The binder covers a largely hydrophobic surface of the stress response protein nst1 from Eggerthellaceae, where a short helical stretch and neighbouring strands and loops expose aromatic, aliphatic and proline side chains. All structures and binding outcomes described here are computed predictions, not experimental measurements.

Target sequence: MKPYYEGWYMKQQQGEDVLAVIPGRAQDSAFIQVVSNRGSRFLPYPLEAFDRTDGSMRIGDSLFTPYGMQLRIDEPDFELVGSVRYDHLLPLRSDIMGPFAYVPMETKHTVFSMRHQVTGSIRLNGDALDIRNGIGYMEGDRGHTFPRSYFWMQCLDVRQDASVMLAIAEIPLGPIRFTGCIGIVALGETEYRFATYRGVRIVEHTPTMAEVRQGDMSLRVEVLDDRGHKLQAPAQGLMDRTIHESPSVPARIRFVKGGEPLLDEMESQTSYEFVSPASA

Starting design, a 64-residue minibinder: MSKLTSIKATLYKDDDGEKKLKFYVKFNGKDLELNLEEFFVFFHQHGDNPENLELFKKFFKELQ

Predicted structure:
Amino acid sequence: MKPYYEGWYMKQQQGEDVLAVIPGRAQDSAFIQVVSNRGSRFLPYPLEAFDRTDGSMRIGDSLFTPYGMQLRIDEPDFELVGSVRYDHLLPLRSDIMGPFAYVPMETKHTVFSMRHQVTGSIRLNGDALDIRNGIGYMEGDRGHTFPRSYFWMQCLDVRQDASVMLAIAEIPLGPIRFTGCIGIVALGETEYRFATYRGVRIVEHTPTMAEVRQGDMSLRVEVLDDRGHKLQAPAQGLMDRTIHESPSVPARIRFVKGGEPLLDEMESQTSYEFVSPASA
Amino acid sequence: MSKLTSIKATLYKDDDGEKKLKFYVKFNGKDLELNLEEFFVFFHQHGDNPENLELFKKFFKELQ
Repeated sequence: MKPYYEGWYMKQQQGEDVLAVIPGRAQDSAFIQVVSNRGSRFLPYPLEAFDRTDGSMRIGDSLFTPYGMQLRIDEPDFELVGSVRYDHLLPLRSDIMGPFAYVPMETKHTVFSMRHQVTGSIRLNGDALDIRNGIGYMEGDRGHTFPRSYFWMQCLDVRQDASVMLAIAEIPLGPIRFTGCIGIVALGETEYRFATYRGVRIVEHTPTMAEVRQGDMSLRVEVLDDRGHKLQAPAQGLMDRTIHESPSVPARIRFVKGGEPLLDEMESQTSYEFVSPASA
Repeated sequence: MSKLTSIKATLYKDDDGEKKLKFYVKFNGKDLELNLEEFFVFFHQHGDNPENLELFKKFFKELQ
């Protein structure tokens, strides 16, 4: 019997403010993780406080949906209250898992929206965040085994009307492990996809840099300053693995299509995670 | 019509000692030898055909 986990990554940003809220459950507990450019907090809940429907996730007094969230977290040393609404969601044109959506995989990944409008009001430890013209990103993972090593980044660029995500992870498959790669570049409403099942080639991969190529496309991401915060992640369905996560770091991002650089930017607010196997 | 009739895999170790799979596929009367990445692309290209998909599903289930 394999343990189970499920979690959503719900990011909103406006100006210099970046906030990611990560609701979910493991085998025998639930949680809300909060990551901002001002710090991080893990909030454990008993599994009985977790209630999941097709379109929503309730944890304690907080409600999460693909269309926003209502937060009611009031602990002695931590306050996160308010709500945001998501509008004009940009879903993927097809399942990010591709043909693997139909086979038994240890992890299922979903991108609910590459980019959307965010409006609302949140108070974080007394600091008000009135979001009138924010943008957001939302994805989720569920399954039995969270990847034990991976590189992940996500970036929203208002000026270029762009959203970029790139994930490179070690994936178990029967008796072997392989390096899986998924990347999405959304420019306006145009989607470009890098995928293992589409023949992406990983040209370079370090803790802070990744370059991938597929056909006439290439994507290069280089994180320039790794100022991580620690998060908790499931290992075998338990919340016992620590992740280094940087919610807002500078990164150089270059996307080329047909020999033309369609995105070549220094991004100041890139979300970034890197995990390697524990040497313990 | 394009028809997949057999999928088999052989486990081996590469130069770094990592376990890898080599795939042997019978497709349209031809024998194909594919590495993992080539096999995933092949699966993507031909897995939306319902008859082929069932063979892929059976293979992946038995591989687990």

In the starting model, the binder's first helix lies against target P99, F100, V103, L173, I176, F178, T196 and Y197. Its second helix meets target F100, Y102, V103, L173 and P175, while its strands reach P175 and I176.

## Design 1: position 44

The edit H to N at position 44, in the binder's first helix, improves predicted binding over the starting design. Histidine rests against target P99 and Y197. Asparagine keeps both contacts and adds a hydrogen bond to the backbone of Y197. Its compact amide appears to suit this exposed piece of target loop, and the edit is carried forward.

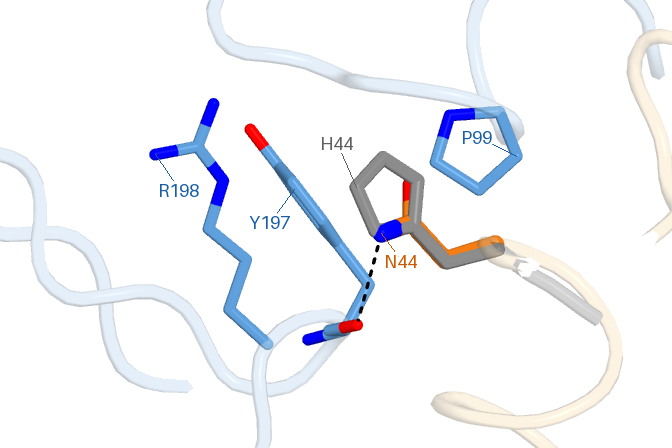
H to N at position 44 beside target P99, Y197 and R198, with the old side chain in gray, the new one in orange and target residues in blue. Dashes in these pictures mark polar contacts in a single prediction; some don't hold up in repeat predictions, and the text doesn't count them.

## Design 2: positions 40 and 47

With F to I at position 40 and G to V at position 47, the design scores above the best design so far. In the first helix, I40 retains the phenylalanine's contacts with target F100, F178 and T196, and trades L173 for Y197. In the following loop, glycine has no lasting contact, whereas valine reaches target P99 and Y102. Either a better-fitting core residue or the added hydrophobic coverage could account for the gain, and the pairing does not separate them. Both edits are kept.

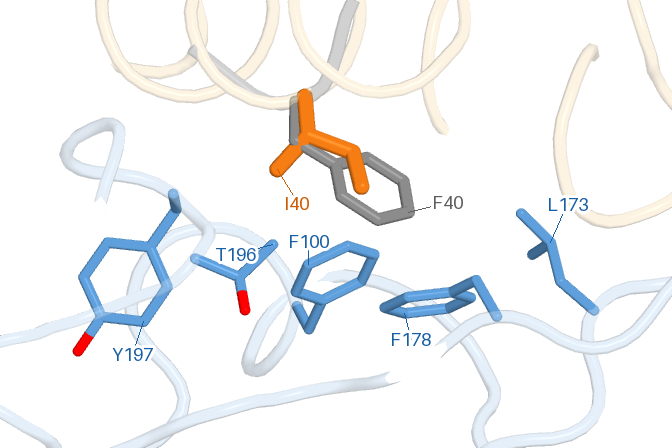
F to I at position 40, with target F100, L173, F178, T196 and Y197.

## Design 3: position 41

Changing V to S at position 41 greatly reduces predicted binding. This first-helix valine only grazes the target loop from T196 to G199. Serine makes no persistent contact, and binder L63 also loses target P175. Such small changes do not fully explain the drop, though valine may help seat the helix or support the binder's fold. V41 stays.

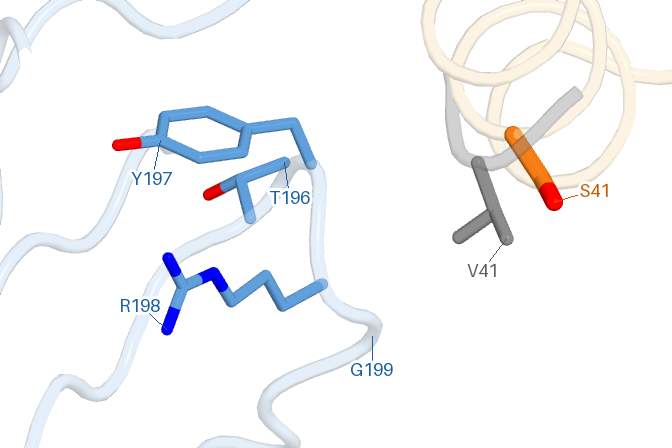
V to S at position 41, next to target T196, Y197, R198 and G199.

## Design 4: positions 19 and 57

The edits K to G at position 19 and K to A at position 57 together come out behind in the prediction. K19, in the binder's second strand, brushes target P175 and I176, while glycine brushes only I176. In the second helix, light contact with target Y102 and V103 shifts to V103 and P104. These marginal contacts explain little. Glycine may weaken the strand, but neither edit is tested alone, and both are dropped.

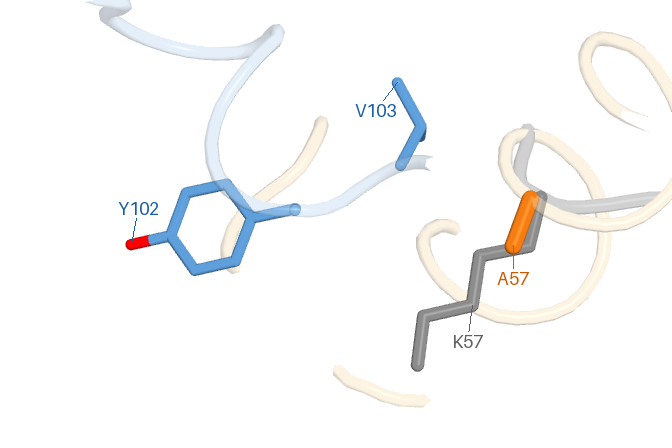
K to A at position 57, near target Y102 and V103.

## Design 5: position 36

Predicted binding is essentially unchanged by L to V at position 36. Both side chains lie against target F178 from the first helix, and binder L21 gains a contact with target P175. A shorter hydrophobic residue seems sufficient here but offers no advantage, so L36 remains.

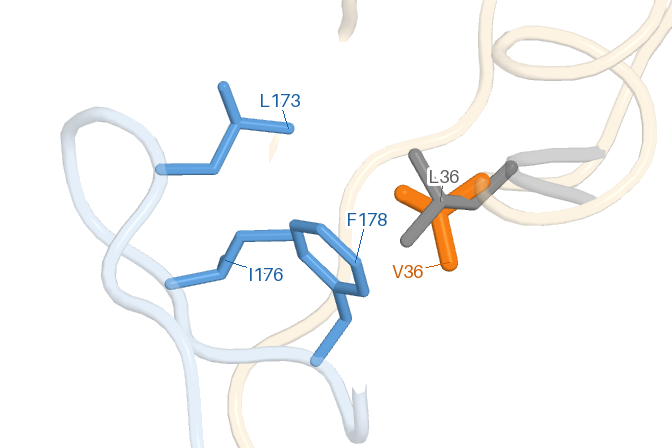
L to V at position 36, with target L173, I176 and F178.

## Design 6: position 60

The design carrying F to M at position 60 scores about level with the best design so far. From the second helix, phenylalanine touches target F100, V103 and L173, and methionine keeps V103 and L173. A long, flexible nonpolar side chain can apparently stand in for the ring, even without reaching F100. F60 is retained.

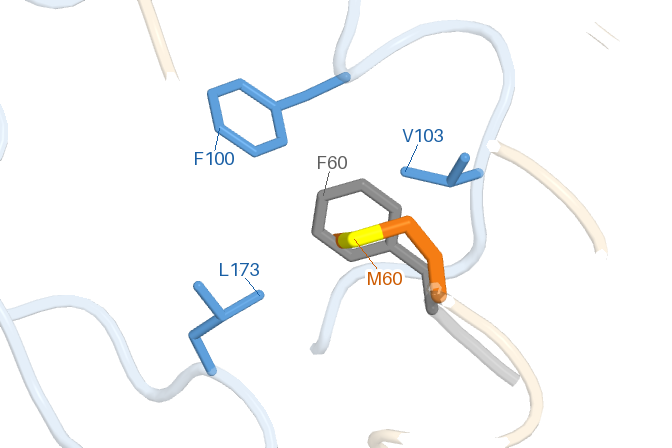
F to M at position 60, facing target F100, V103 and L173.

## Design 7: position 37

The edit E to Y at position 37 is expected to enhance affinity. Glutamate at this first-helix position has no stable contact with the target. Tyrosine lies against target F178 and T196 and forms a hydrogen bond to the backbone of T179. The gain plausibly reflects its dual character, with a ring to cover nonpolar surface and a hydroxyl able to pair with the backbone. This becomes the best design so far.

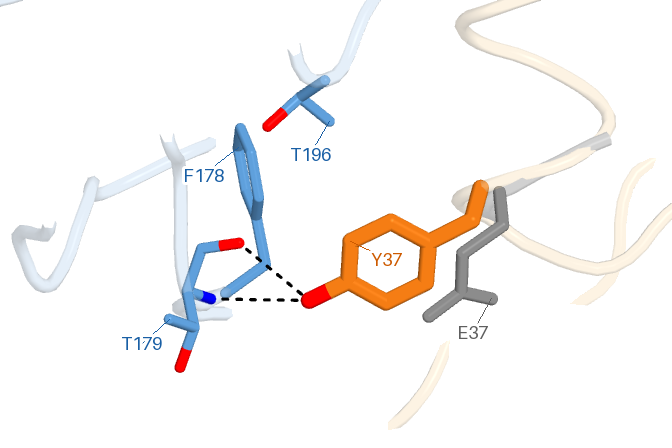
E to Y at position 37, alongside target F178, T179 and T196.

## Design 8: position 43

With F to Y at position 43, the prediction falls far behind the best design so far. Phenylalanine, in the first helix, nestles against target P99, F100 and V103. Tyrosine keeps P99 and V103 and forms a hydrogen bond to the P99 backbone, but loses F100. Accommodating the hydroxyl probably shifts the ring within a snug hydrophobic site, at a cost the new bond does not repay. F43 stays.

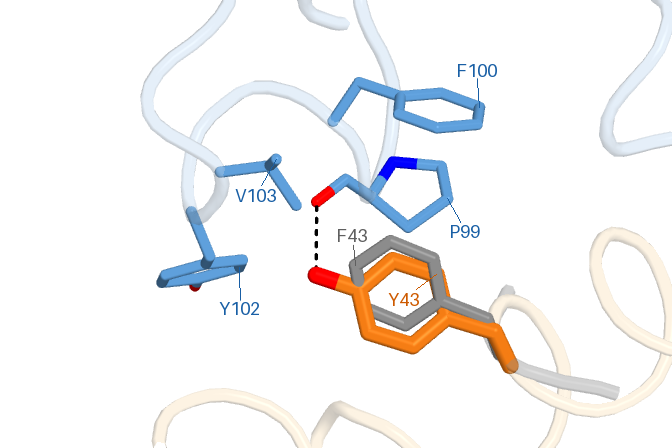
F to Y at position 43, among target P99, F100, Y102 and V103.

## Design 9: positions 44 and 60

Combining N to L at position 44 with F to D at position 60 sharply reduces predicted binding. The binder can no longer be placed reliably, so its new contacts are unknown. Leucine cannot make the side-chain hydrogen bond that N44 forms with the backbone of target Y197, and aspartate would bring a charge against target F100, V103 and L173. Either or both could be responsible, and neither is kept.

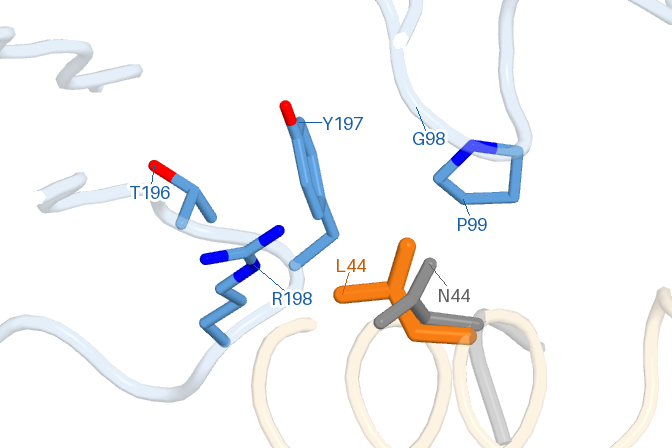
N to L at position 44, laid onto the earlier design's pose, with target G98, P99, T196, Y197 and R198.

## Design 10: position 60

After the edit F to G at position 60, the design scores far below the best design so far. The contacts with target F100, V103 and L173 vanish. Binder L36 picks up L173, but binder F43, V47 and L63 lose target V103, P99 and P175, respectively. Since methionine is tolerated, the position seems to need hydrophobic bulk, and glycine may also loosen the helix. The edit is discarded.

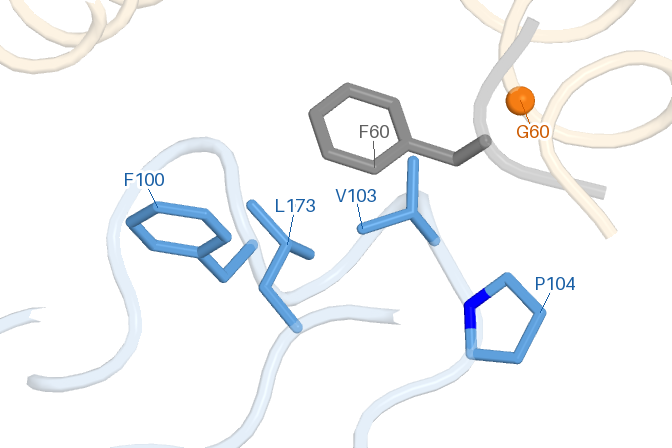
F to G at position 60, opposite target F100, V103, P104 and L173.

## Design 11: position 40

Predicted binding is greatly reduced by N in place of I at position 40. Isoleucine sits among target F100, F178, T196 and Y197, whereas the edited binder has no dependable modelled placement. A polar amide is probably costly to bury in this aromatic-lined site. I40 is retained.

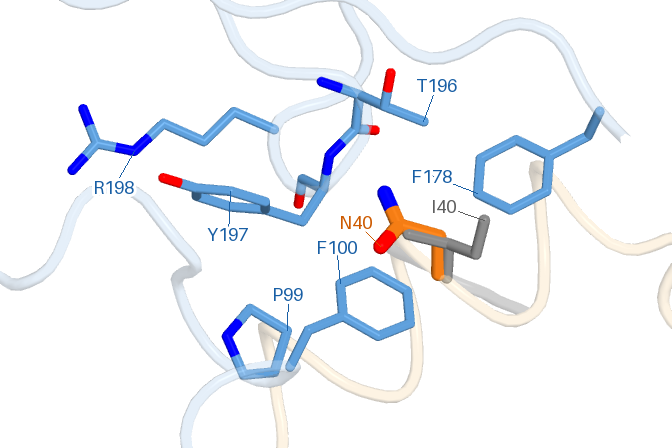
I to N at position 40, laid onto the earlier design's pose, with target P99, F100, F178, T196, Y197 and R198.

## Design 12: position 64

The edit Q to L at position 64 leaves predicted binding about the same. The binder's terminal glutamine only skims target P104 and G174, while leucine settles against P104 and L173. Binder L36 also gains target I176, and binder K57 gains Y102. The added contacts bring no clear benefit, perhaps because the chain end is mobile. Q64 remains.

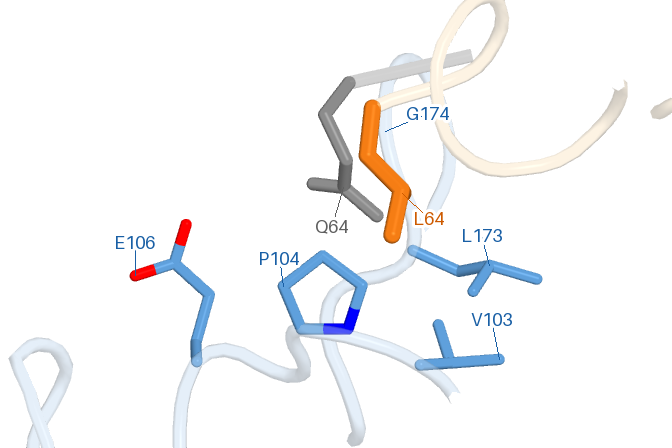
Q to L at position 64, near target V103, P104, E106, L173 and G174.

## Design 13: position 40

Changing I to T at position 40 is expected to reduce affinity severely. The model finds no trustworthy arrangement to replace the one in which isoleucine meets target F100, F178, T196 and Y197. Threonine shares isoleucine's branching but is smaller and polar. Together with the asparagine result, this suggests that the site needs a sizeable nonpolar side chain, and I40 stays.

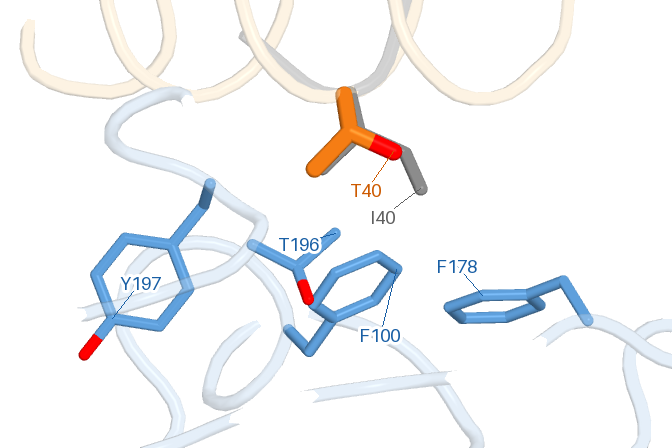
I to T at position 40, laid onto the earlier design's pose, with target F100, F178, T196 and Y197.

## Design 14: position 64

With Q to N at position 64, the design comes out roughly even in the prediction. Asparagine replaces glutamine's glancing contacts with hydrogen bonds to the backbone of target P104 and G174. At an exposed terminus, these may merely replace bonds to water. As with leucine, the edit is not adopted.

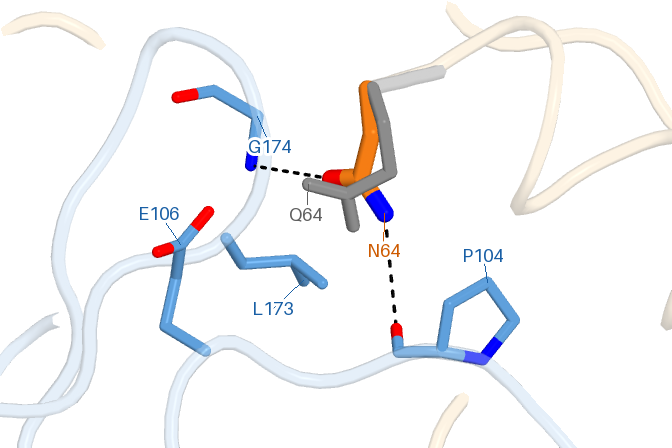
Q to N at position 64, near target P104, E106, L173 and G174.

## The final design and the target's preferences

Design 7 is the best overall, scoring far above the starting design with a confidently predicted interface. It carries E to Y at position 37, F to I at position 40, H to N at position 44 and G to V at position 47.

Final sequence: MSKLTSIKATLYKDDDGEKKLKFYVKFNGKDLELNLYEFIVFFNQHVDNPENLELFKKFFKELQ

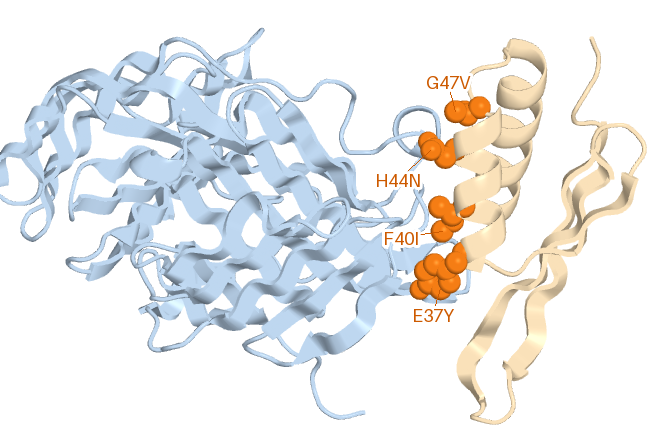
The whole final complex, with the target in pale blue, the binder in pale orange and side chains that differ from the start as orange spheres.

The predictions favor a hydrophobic core built on binder positions 40, 43 and 60. Position 40 suits isoleucine among target F100, F178, T196 and Y197. Position 43 prefers phenylalanine against target P99, F100 and V103, and position 60 accepts phenylalanine or methionine against V103 and L173.

Around this core, they favor side chains that combine close contact with a hydrogen bond to the target backbone: binder Y37 at target T179 and binder N44 at target Y197. Binder V47 extends coverage to target P99 and Y102, although its benefit is seen only together with I40. Position 36 accepts leucine or valine, and position 64 is indifferent among the residues tried.

The predictions argue against small polar residues at position 40, a ring hydroxyl at 43, glycine at 60 and serine at 41, as well as the paired edits at 19 and 57 and the pairing of L44 with D60. New hydrogen bonds appear most useful where they leave the hydrophobic core intact.